The target was a transcriptional repressor from Actinomycetota, possibly a single domain of the protein, and the binder was a 78-residue minibinder.

Target sequence: MSIDEVLRAQDFRVTRARTLVWQVLDEAQSHLSAADILQRVHDYDESINSSSVYRALSLFAELELVRETRQGELSTWEPAHDDAVIHLRCELCDITIHFDAPTVNNLRKQVGNITNFTPTSIDVRISGVCESCSSAT

Starting binder: MNLNGKLRATIEIRFEKVPEAPIRIYVYEDGSGVLETKESALEFRVDPNKGPDDLLAQVTKAFVSHGPELREYFKKFQ

Co-folded model of the target and the binder:
């Protein structure tokens, strides 16, 4: 389903700002700050101001189309995909590693079957020691 | 529950249609685990020597094993 179809299905106007913000996020395949998003949107259309970008991001977050990750005062944004990613945190160096885990999808399926509600978020966080730190000790 | 073990993993499951009923799962390094709703804490065990993929598979099995209690709890929201 395209972003245009999603917006129309929920009775929101399809605007150039909303289309470009989504396109930039989808093309990046990574986390972007609001400044990164604005710069890339400006590469397509300089007339789009920062307030329009922020409003589009806020709308997308309300619709659960994007996820904001906050570190201190800096926020980064990405499309909200299935939560099939596990967050591994190293206890020694505090790095967080994401890896794909098909087993999250099985958990999601069983949760839906048993509760009769579709989960909208499954957040898996596991603590351990990364390979680099493990080798150093 | 008084678990003195070091926490190994947390899993939080949220439902848009029932935001008041999240499920939280805690797994400790000694292999003990707790599946929490607002009304109960359902205990389970995992093999503490298995990696992340096996851990999730064991948690999934534990979730299913408590299926009757979880199904009954969630009926009140339907």
């Amino acid at each position: 389903m395209s972003i245009d179809e999603v917006l129309r299905a929920q009775d929101f106007r399809v605007t150039r700002a909303r289309t470009l913000v989504w396109q930039v996020l989808d093309e990046a395949q990574s986390h972007l700050s609001a400044a990164d998003i604005l710069q890339r949107v400006h590469d397509y259309d300089e007339s789009i101001n920062s307030s329009s970008v922020y409003r589009a991001l806020s709308l997308f977050a309300e619709l659960e189309l994007v996820r904001e990750t906050r570190q201190g005062e800096l926020s980064t944004w990405e499309p909200a995909h299935d939560d099939a990613v596990i967050h591994l945190r190293c206890e020694l160096c505090d790095i967080t590693i994401h890896f794909d885990a098909p087993t999250v999808n099985n958990l999601r399926k069983q949760v839906g079957n048993i509760t009769n509600f579709t989960p909208t978020s499954i957040d898996v966080r596991i603590s351990g020691v990364c390979e680099s730190c493990s080798s150093a000790t | 529950m008084n678990l003195n073990g070091k926490l190994r993993a947390t899993i939080e499951i949220r439902f848009e249609k029932v935001p008041e009923a999240p499920i939280r799962i805690y797994v400790y390094e000694d292999g003990s685990g707790v599946l929490e709703t607002k009304e109960s804490a359902l205990e389970f065990r995992v093999d503490p020597n298995k990696g992340p993929d096996d851990l999730l598979a064991q948690v999934t099995k534990a979730f299913v094993s408590h299926g009757p209690e979880l199904r009954e709890y969630f009926k009140k929201f339907q």

The site centred on the target strand from T120 to G128, which paired with the binder's first strand. Beside it lay a target helix bearing L107, V111 and I114, and a loop bearing F117. All structures were computed, and each effect came from comparing predicted interfaces rather than from measurement. Each mutant was built on and judged against the parent, the best design up to that point.

## Mutant 1

The mutation was F to Y at position 77, a helix residue resting on target F117. It was predicted to be neutral, and the parent stayed. Y77 kept that contact, and its hydroxyl apparently added little.

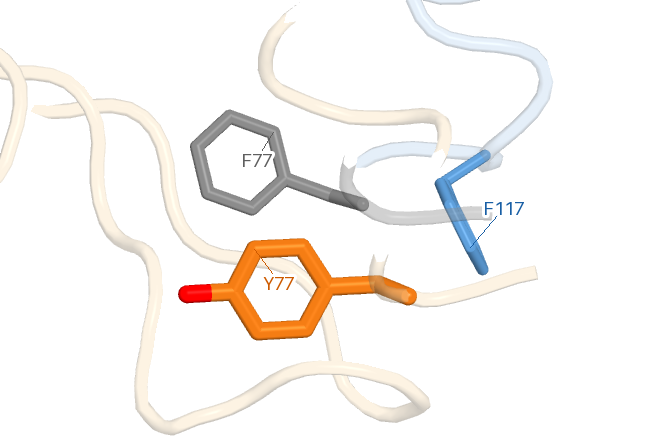
F to Y at position 77 by target F117, with the old side chain gray, the new one orange and target residues blue. Dashes in these pictures mark polar contacts in a single prediction; the text goes by what most predictions agree on, which may be fewer bonds.

## Mutant 2

This mutant combined I to S at position 11, F to H at 15 and F to Q at 74. Strand residue I11 had touched target V124, loop residue F15 lay against V111 and F117 to P119, and helix residue F74 met T115 and F117.

It came out far behind in the prediction and was dropped. The binder could not be placed reliably. Making these hydrophobic residues polar probably undermined the interface or the fold, though their separate effects were unknown.

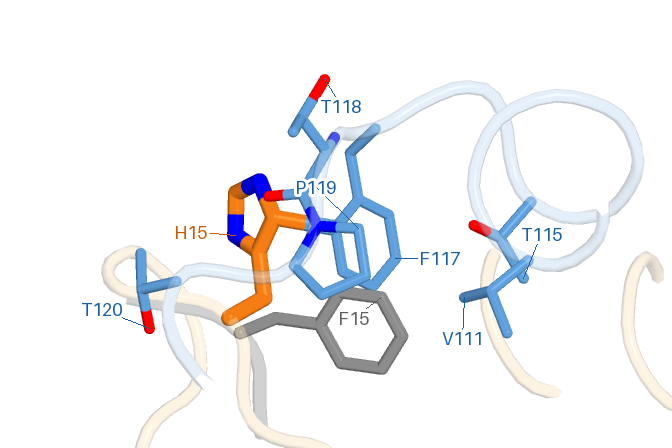
F to H at position 15, with target V111 and T115 and residues F117 to T120.

## Mutant 3

The mutations were E to R at position 16, P to S at 52 and T to E at 60. Loop residue E16 had hydrogen-bonded to target T120 through its backbone. On the helix, P52 grazed target L88 and I126, and T60 met N106, L107 and Q110.

The score barely moved, so the parent remained. R16 kept the backbone bond, S52 brushed only I126, and E60 lost L107. These positions seemed tolerant, unless their effects cancelled.

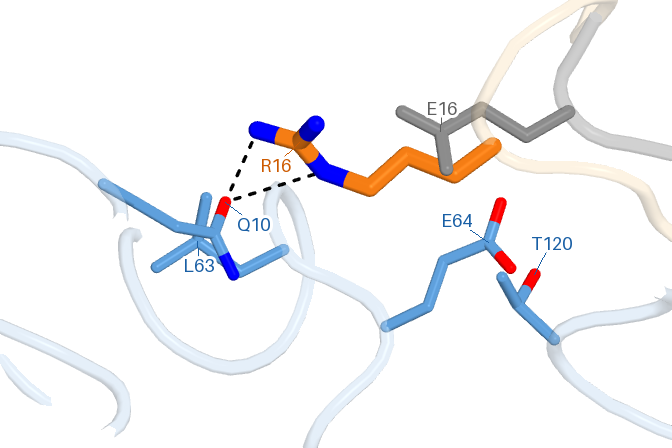
E to R at position 16, near target Q10, L63, E64 and T120.

## Mutant 4

Here the changes were L to F at position 3, D to E at 53 and L to I at 56. L3, in the N-terminal loop, had no stable partner. Helix residue D53 skimmed target F99, A101 and T103, while L56 touched I86 and V124.

The modelled interaction got stronger, and this became the parent. E53 settled against target F99, I56 traded I86 for T103 and V104, and binder L55 reached I126. F3 still lacked a partner, so improved helix packing was the likeliest explanation.

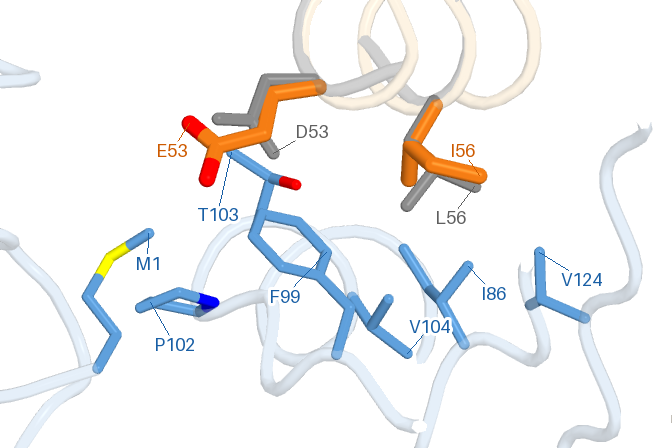
L to I at position 56 and D to E at 53, with the old binder overlaid on the new pose, near target I86, F99, T103, V104 and V124.

## Mutant 5

On the helix, the mutations were E to K at position 53, L to P at 55 and T to I at 60. The old residues had touched, respectively, target F99, I126, and L107 with Q110.

The combination was predicted to destabilize the complex and was discarded. K53 held F99 and I60 added N106, but P55 hardly reached I126, and binder V64 lost Q110 and I114. Proline may have distorted the helix, although it was not tested alone.

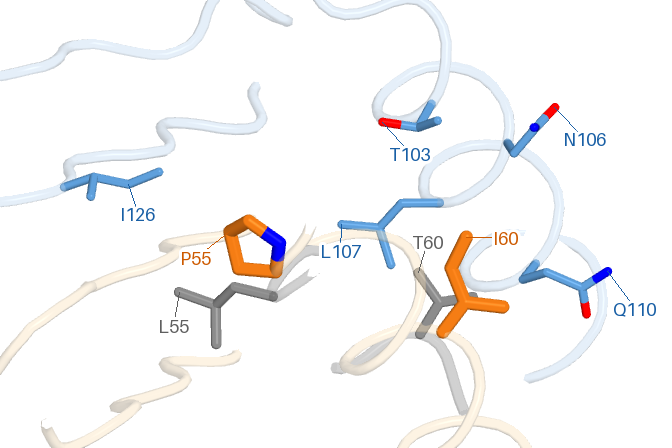
T to I at position 60 and L to P at 55, with target N106, L107, Q110 and I126.

## Mutant 6

The mutation was K to R at position 76, a helix residue without a lasting target contact. The prediction was essentially unchanged, as was the parent. R76 likewise found no partner.

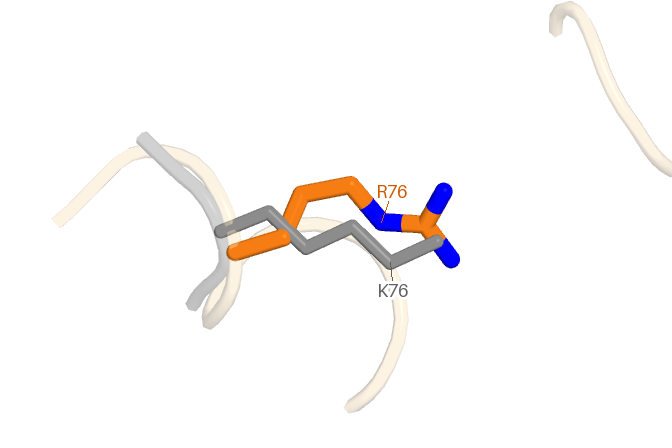
K to R at position 76, with no target residue near enough to draw.

## Mutant 7

The loop mutations were N to S at position 4, K to P at 6 and E to K at 16. N4 had no regular partner, K6 formed a salt bridge with target E91, and E16 contacted T120.

This mutant was superior by the score and replaced the parent. P6 gave up the salt bridge and K16 kept T120, but the N-terminus now lay along the target. S4 paired backbones with target V129 and hydrogen-bonded to S134, N2 paired with E131, F3 met L88, and M1 met I97. Proline may have stiffened the loop into this path, though no single mutation could be credited.

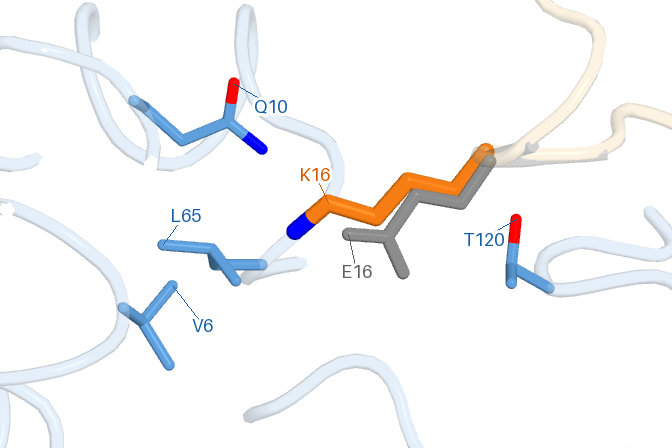
E to K at position 16, with the old binder overlaid on the new pose, near target V6, Q10, L65 and T120.

## Mutant 8

The mutation was L to F at position 7, a loop residue lying on target I126. It was predicted to be beneficial and was carried forward.

F7 covered both I126 and G128. Glycine has no side chain, so it probably left room for a flat ring against the strand. Binder F3 also gained target I97 and I56 gained L107, while S4 lost its bond to S134.

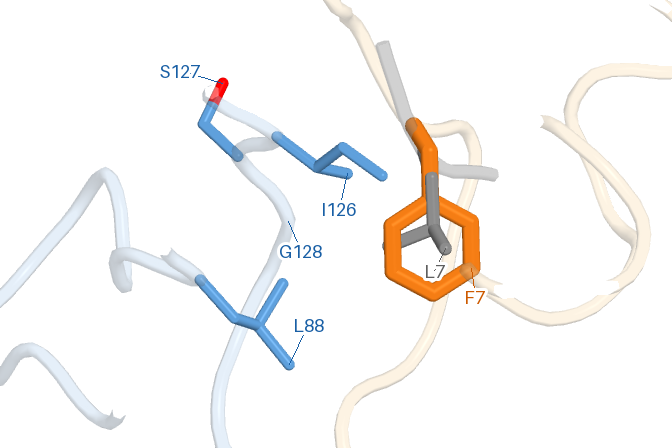
L to F at position 7, beside target L88, I126, S127 and G128.

## Mutant 9

This mutant carried M to F at position 1, F to L at 7 and I to R at 23. M1 had touched target I95, F7 covered I126 and G128, and I23, on the second strand, grazed T115.

It came out behind in the prediction, and the parent was kept. F1 moved to I97, R23 had no stable contact, and L7 lost G128. Binder K16 also lost its bond to T120. Undoing the previous gain at position 7 plausibly contributed.

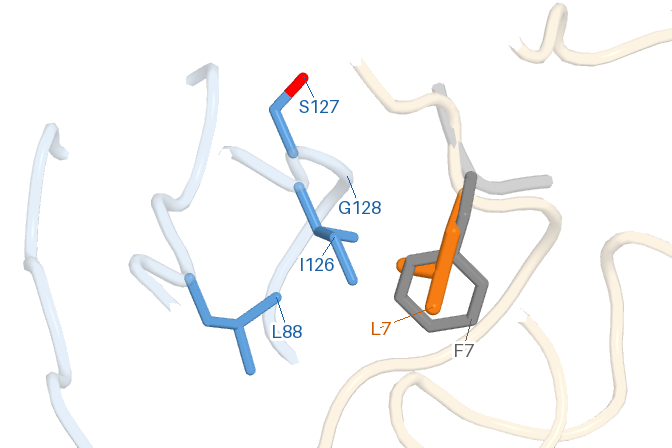
F to L at position 7, with target L88 and I126 to G128.

## Mutant 10

The mutation was I to V at position 11, on the strand against target V124. The predicted effect was neutral, leaving the parent in place. V11 still reached V124, suggesting that a smaller branched hydrophobe sufficed.

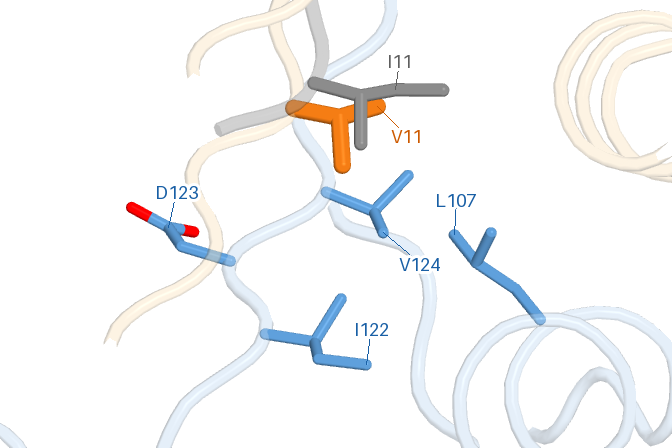
I to V at position 11, among target L107, I122, D123 and V124.

## Mutant 11

The changes were I to K at position 13, V to A at 18 and E to L at 29. Strand residue I13 had sat against target V111 and I122. In the loops, V18 touched target F117 and E29 lay near the like-charged E91.

The modelled interaction got weaker, so none was retained. A18 kept F117 and L29 removed the like-charge pairing. K13 lay among L107, V111 and I122, where burying a charge was probably costly.

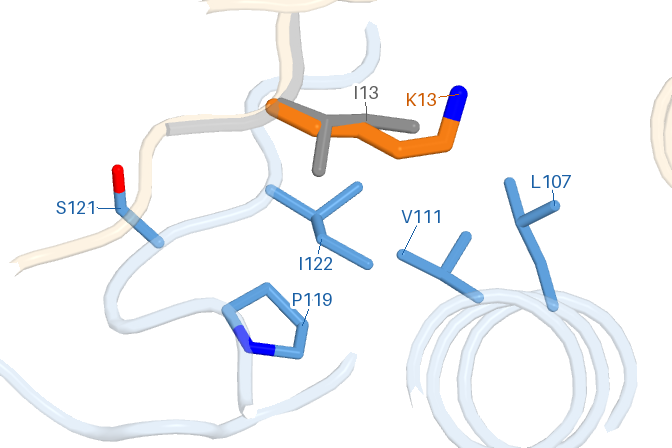
I to K at position 13, surrounded by target L107, V111, P119 and I122.

## Mutant 12

The mutation was F to Y at position 7, over target I126 and G128. It scored level with the parent, which stayed. Y7 kept both contacts and added L88, so either ring appeared to serve.

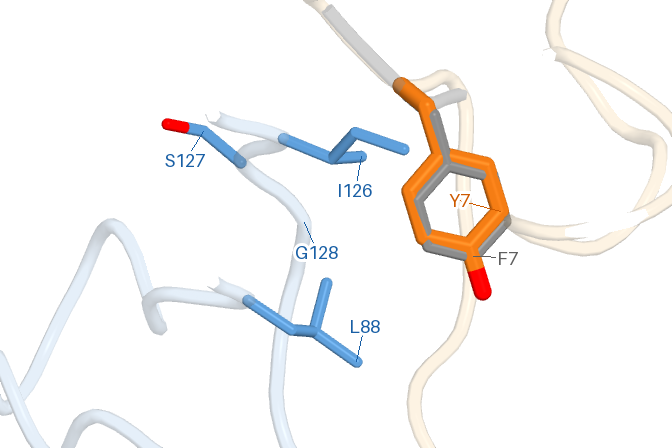
F to Y at position 7, next to target L88, I126 and G128.

## Mutant 13

This mutant joined F to L at position 7, E to L at 12 and E to D at 53. F7 had covered target I126 and G128, E12 paired backbones with the like-charged D123, and E53 rested on F99 and A101.

The set was predicted to be deleterious and was not adopted. L12 preserved the pairing without the charge, but L7 again lost G128 and the shorter D53 only skimmed its partners. Reduced packing probably outweighed any electrostatic relief.

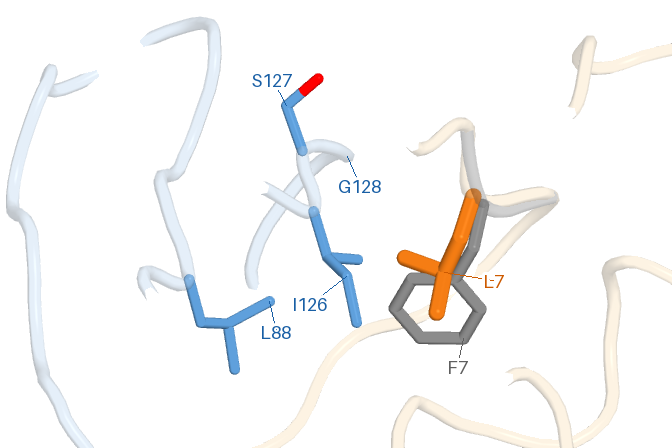
F to L at position 7, facing target L88, I126, S127 and G128.

## Mutant 14

The mutations were F to L at position 3, F to M at 15 and I to Q at 56. F3 had nestled among target L88 to C90, I97 and G128 to C130. F15 met V111, T115 and F117 to P119, while I56 touched T103, V104, L107, V124 and I126.

The mutant was far inferior by the score, and the parent stood. L3 kept only L88 and G128, M15 lost V111 and T115, and Q56 held only T103 and V104. Hydrophobic packing had thinned across the site, which likely explained the drop.

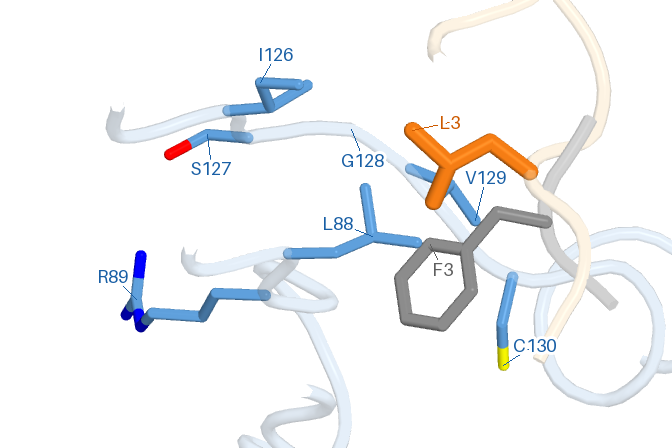
F to L at position 3, with target L88, R89 and I126 to C130.

## Mutant 15

The changes were S to Y at position 4, F to W at 15 and Q to K at 78. S4 had paired with target V129, and F15 occupied the patch between V111 and P119. The terminal Q78 touched F117 and hydrogen-bonded to the T115 backbone.

Together they were predicted to be neutral, and the parent was retained. Y4 kept the pairing and touched E131 and S134. W15 kept its packing and bonded to the F117 backbone, while K78 lost the T115 bond. Gains and losses may have balanced.

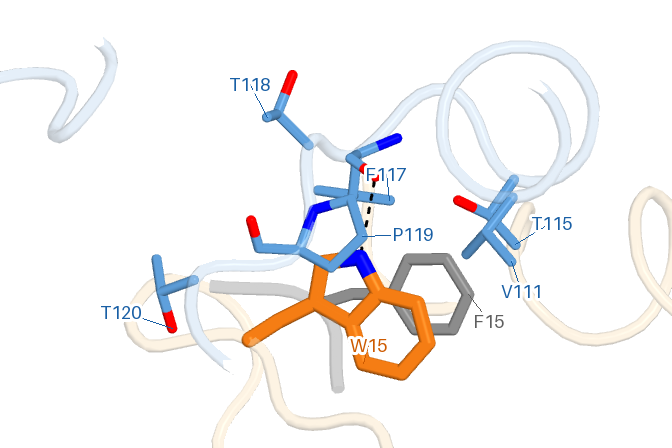
F to W at position 15, against target V111, T115, F117 and P119.

## Mutant 16

The mutation was I to V at position 13, which touched target V111 and I122. The modelled interaction was about as strong as before, and the parent stayed. V13 kept only I122, so reaching V111 from here seemed dispensable.

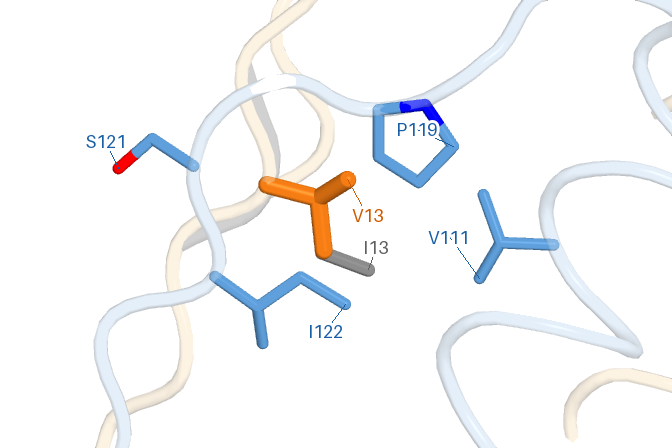
I to V at position 13, near target V111, P119, S121 and I122.

## What the predictions favored

The best design was mutant 8, which carried F3, S4, P6, F7, K16, E53 and I56. It came out far ahead of the start, with a confidently predicted interface.

Final binder: MNFSGPFRATIEIRFKKVPEAPIRIYVYEDGSGVLETKESALEFRVDPNKGPEDLIAQVTKAFVSHGPELREYFKKFQ

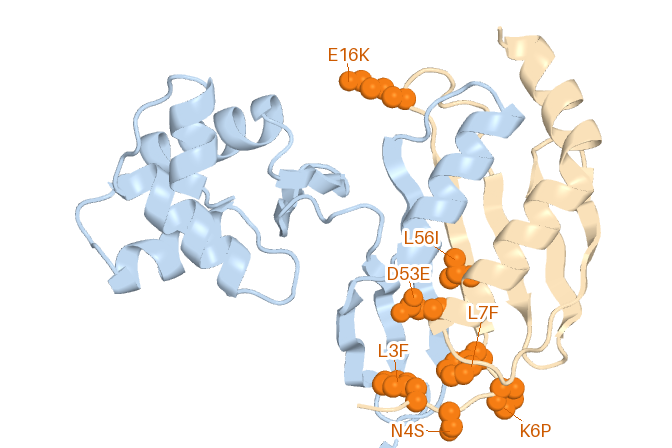
The final complex, with the target pale blue, the binder pale orange and side chains that differ from the start as orange spheres.

The predictions favored a binder strand paired with target T120 to S127, extended by N-terminal backbone bonds to V129 and E131. The clearest side-chain preference was for F or Y at binder position 7, over target I126 and G128. I or V served at positions 11 and 13, facing V124 and I122.

Evidence from combined mutations also favored F at position 3 near target L88, F or W at 15 near F117, I at 56 near V104, and E over D at 53 against F99. Positions 16, 76 and 77 tolerated the replacements tried. The changes to avoid, each seen only alongside others, were polar or charged residues at 11, 13, 15, 56 and 74, loss of the rings at 3 and 15, and proline at helix position 55.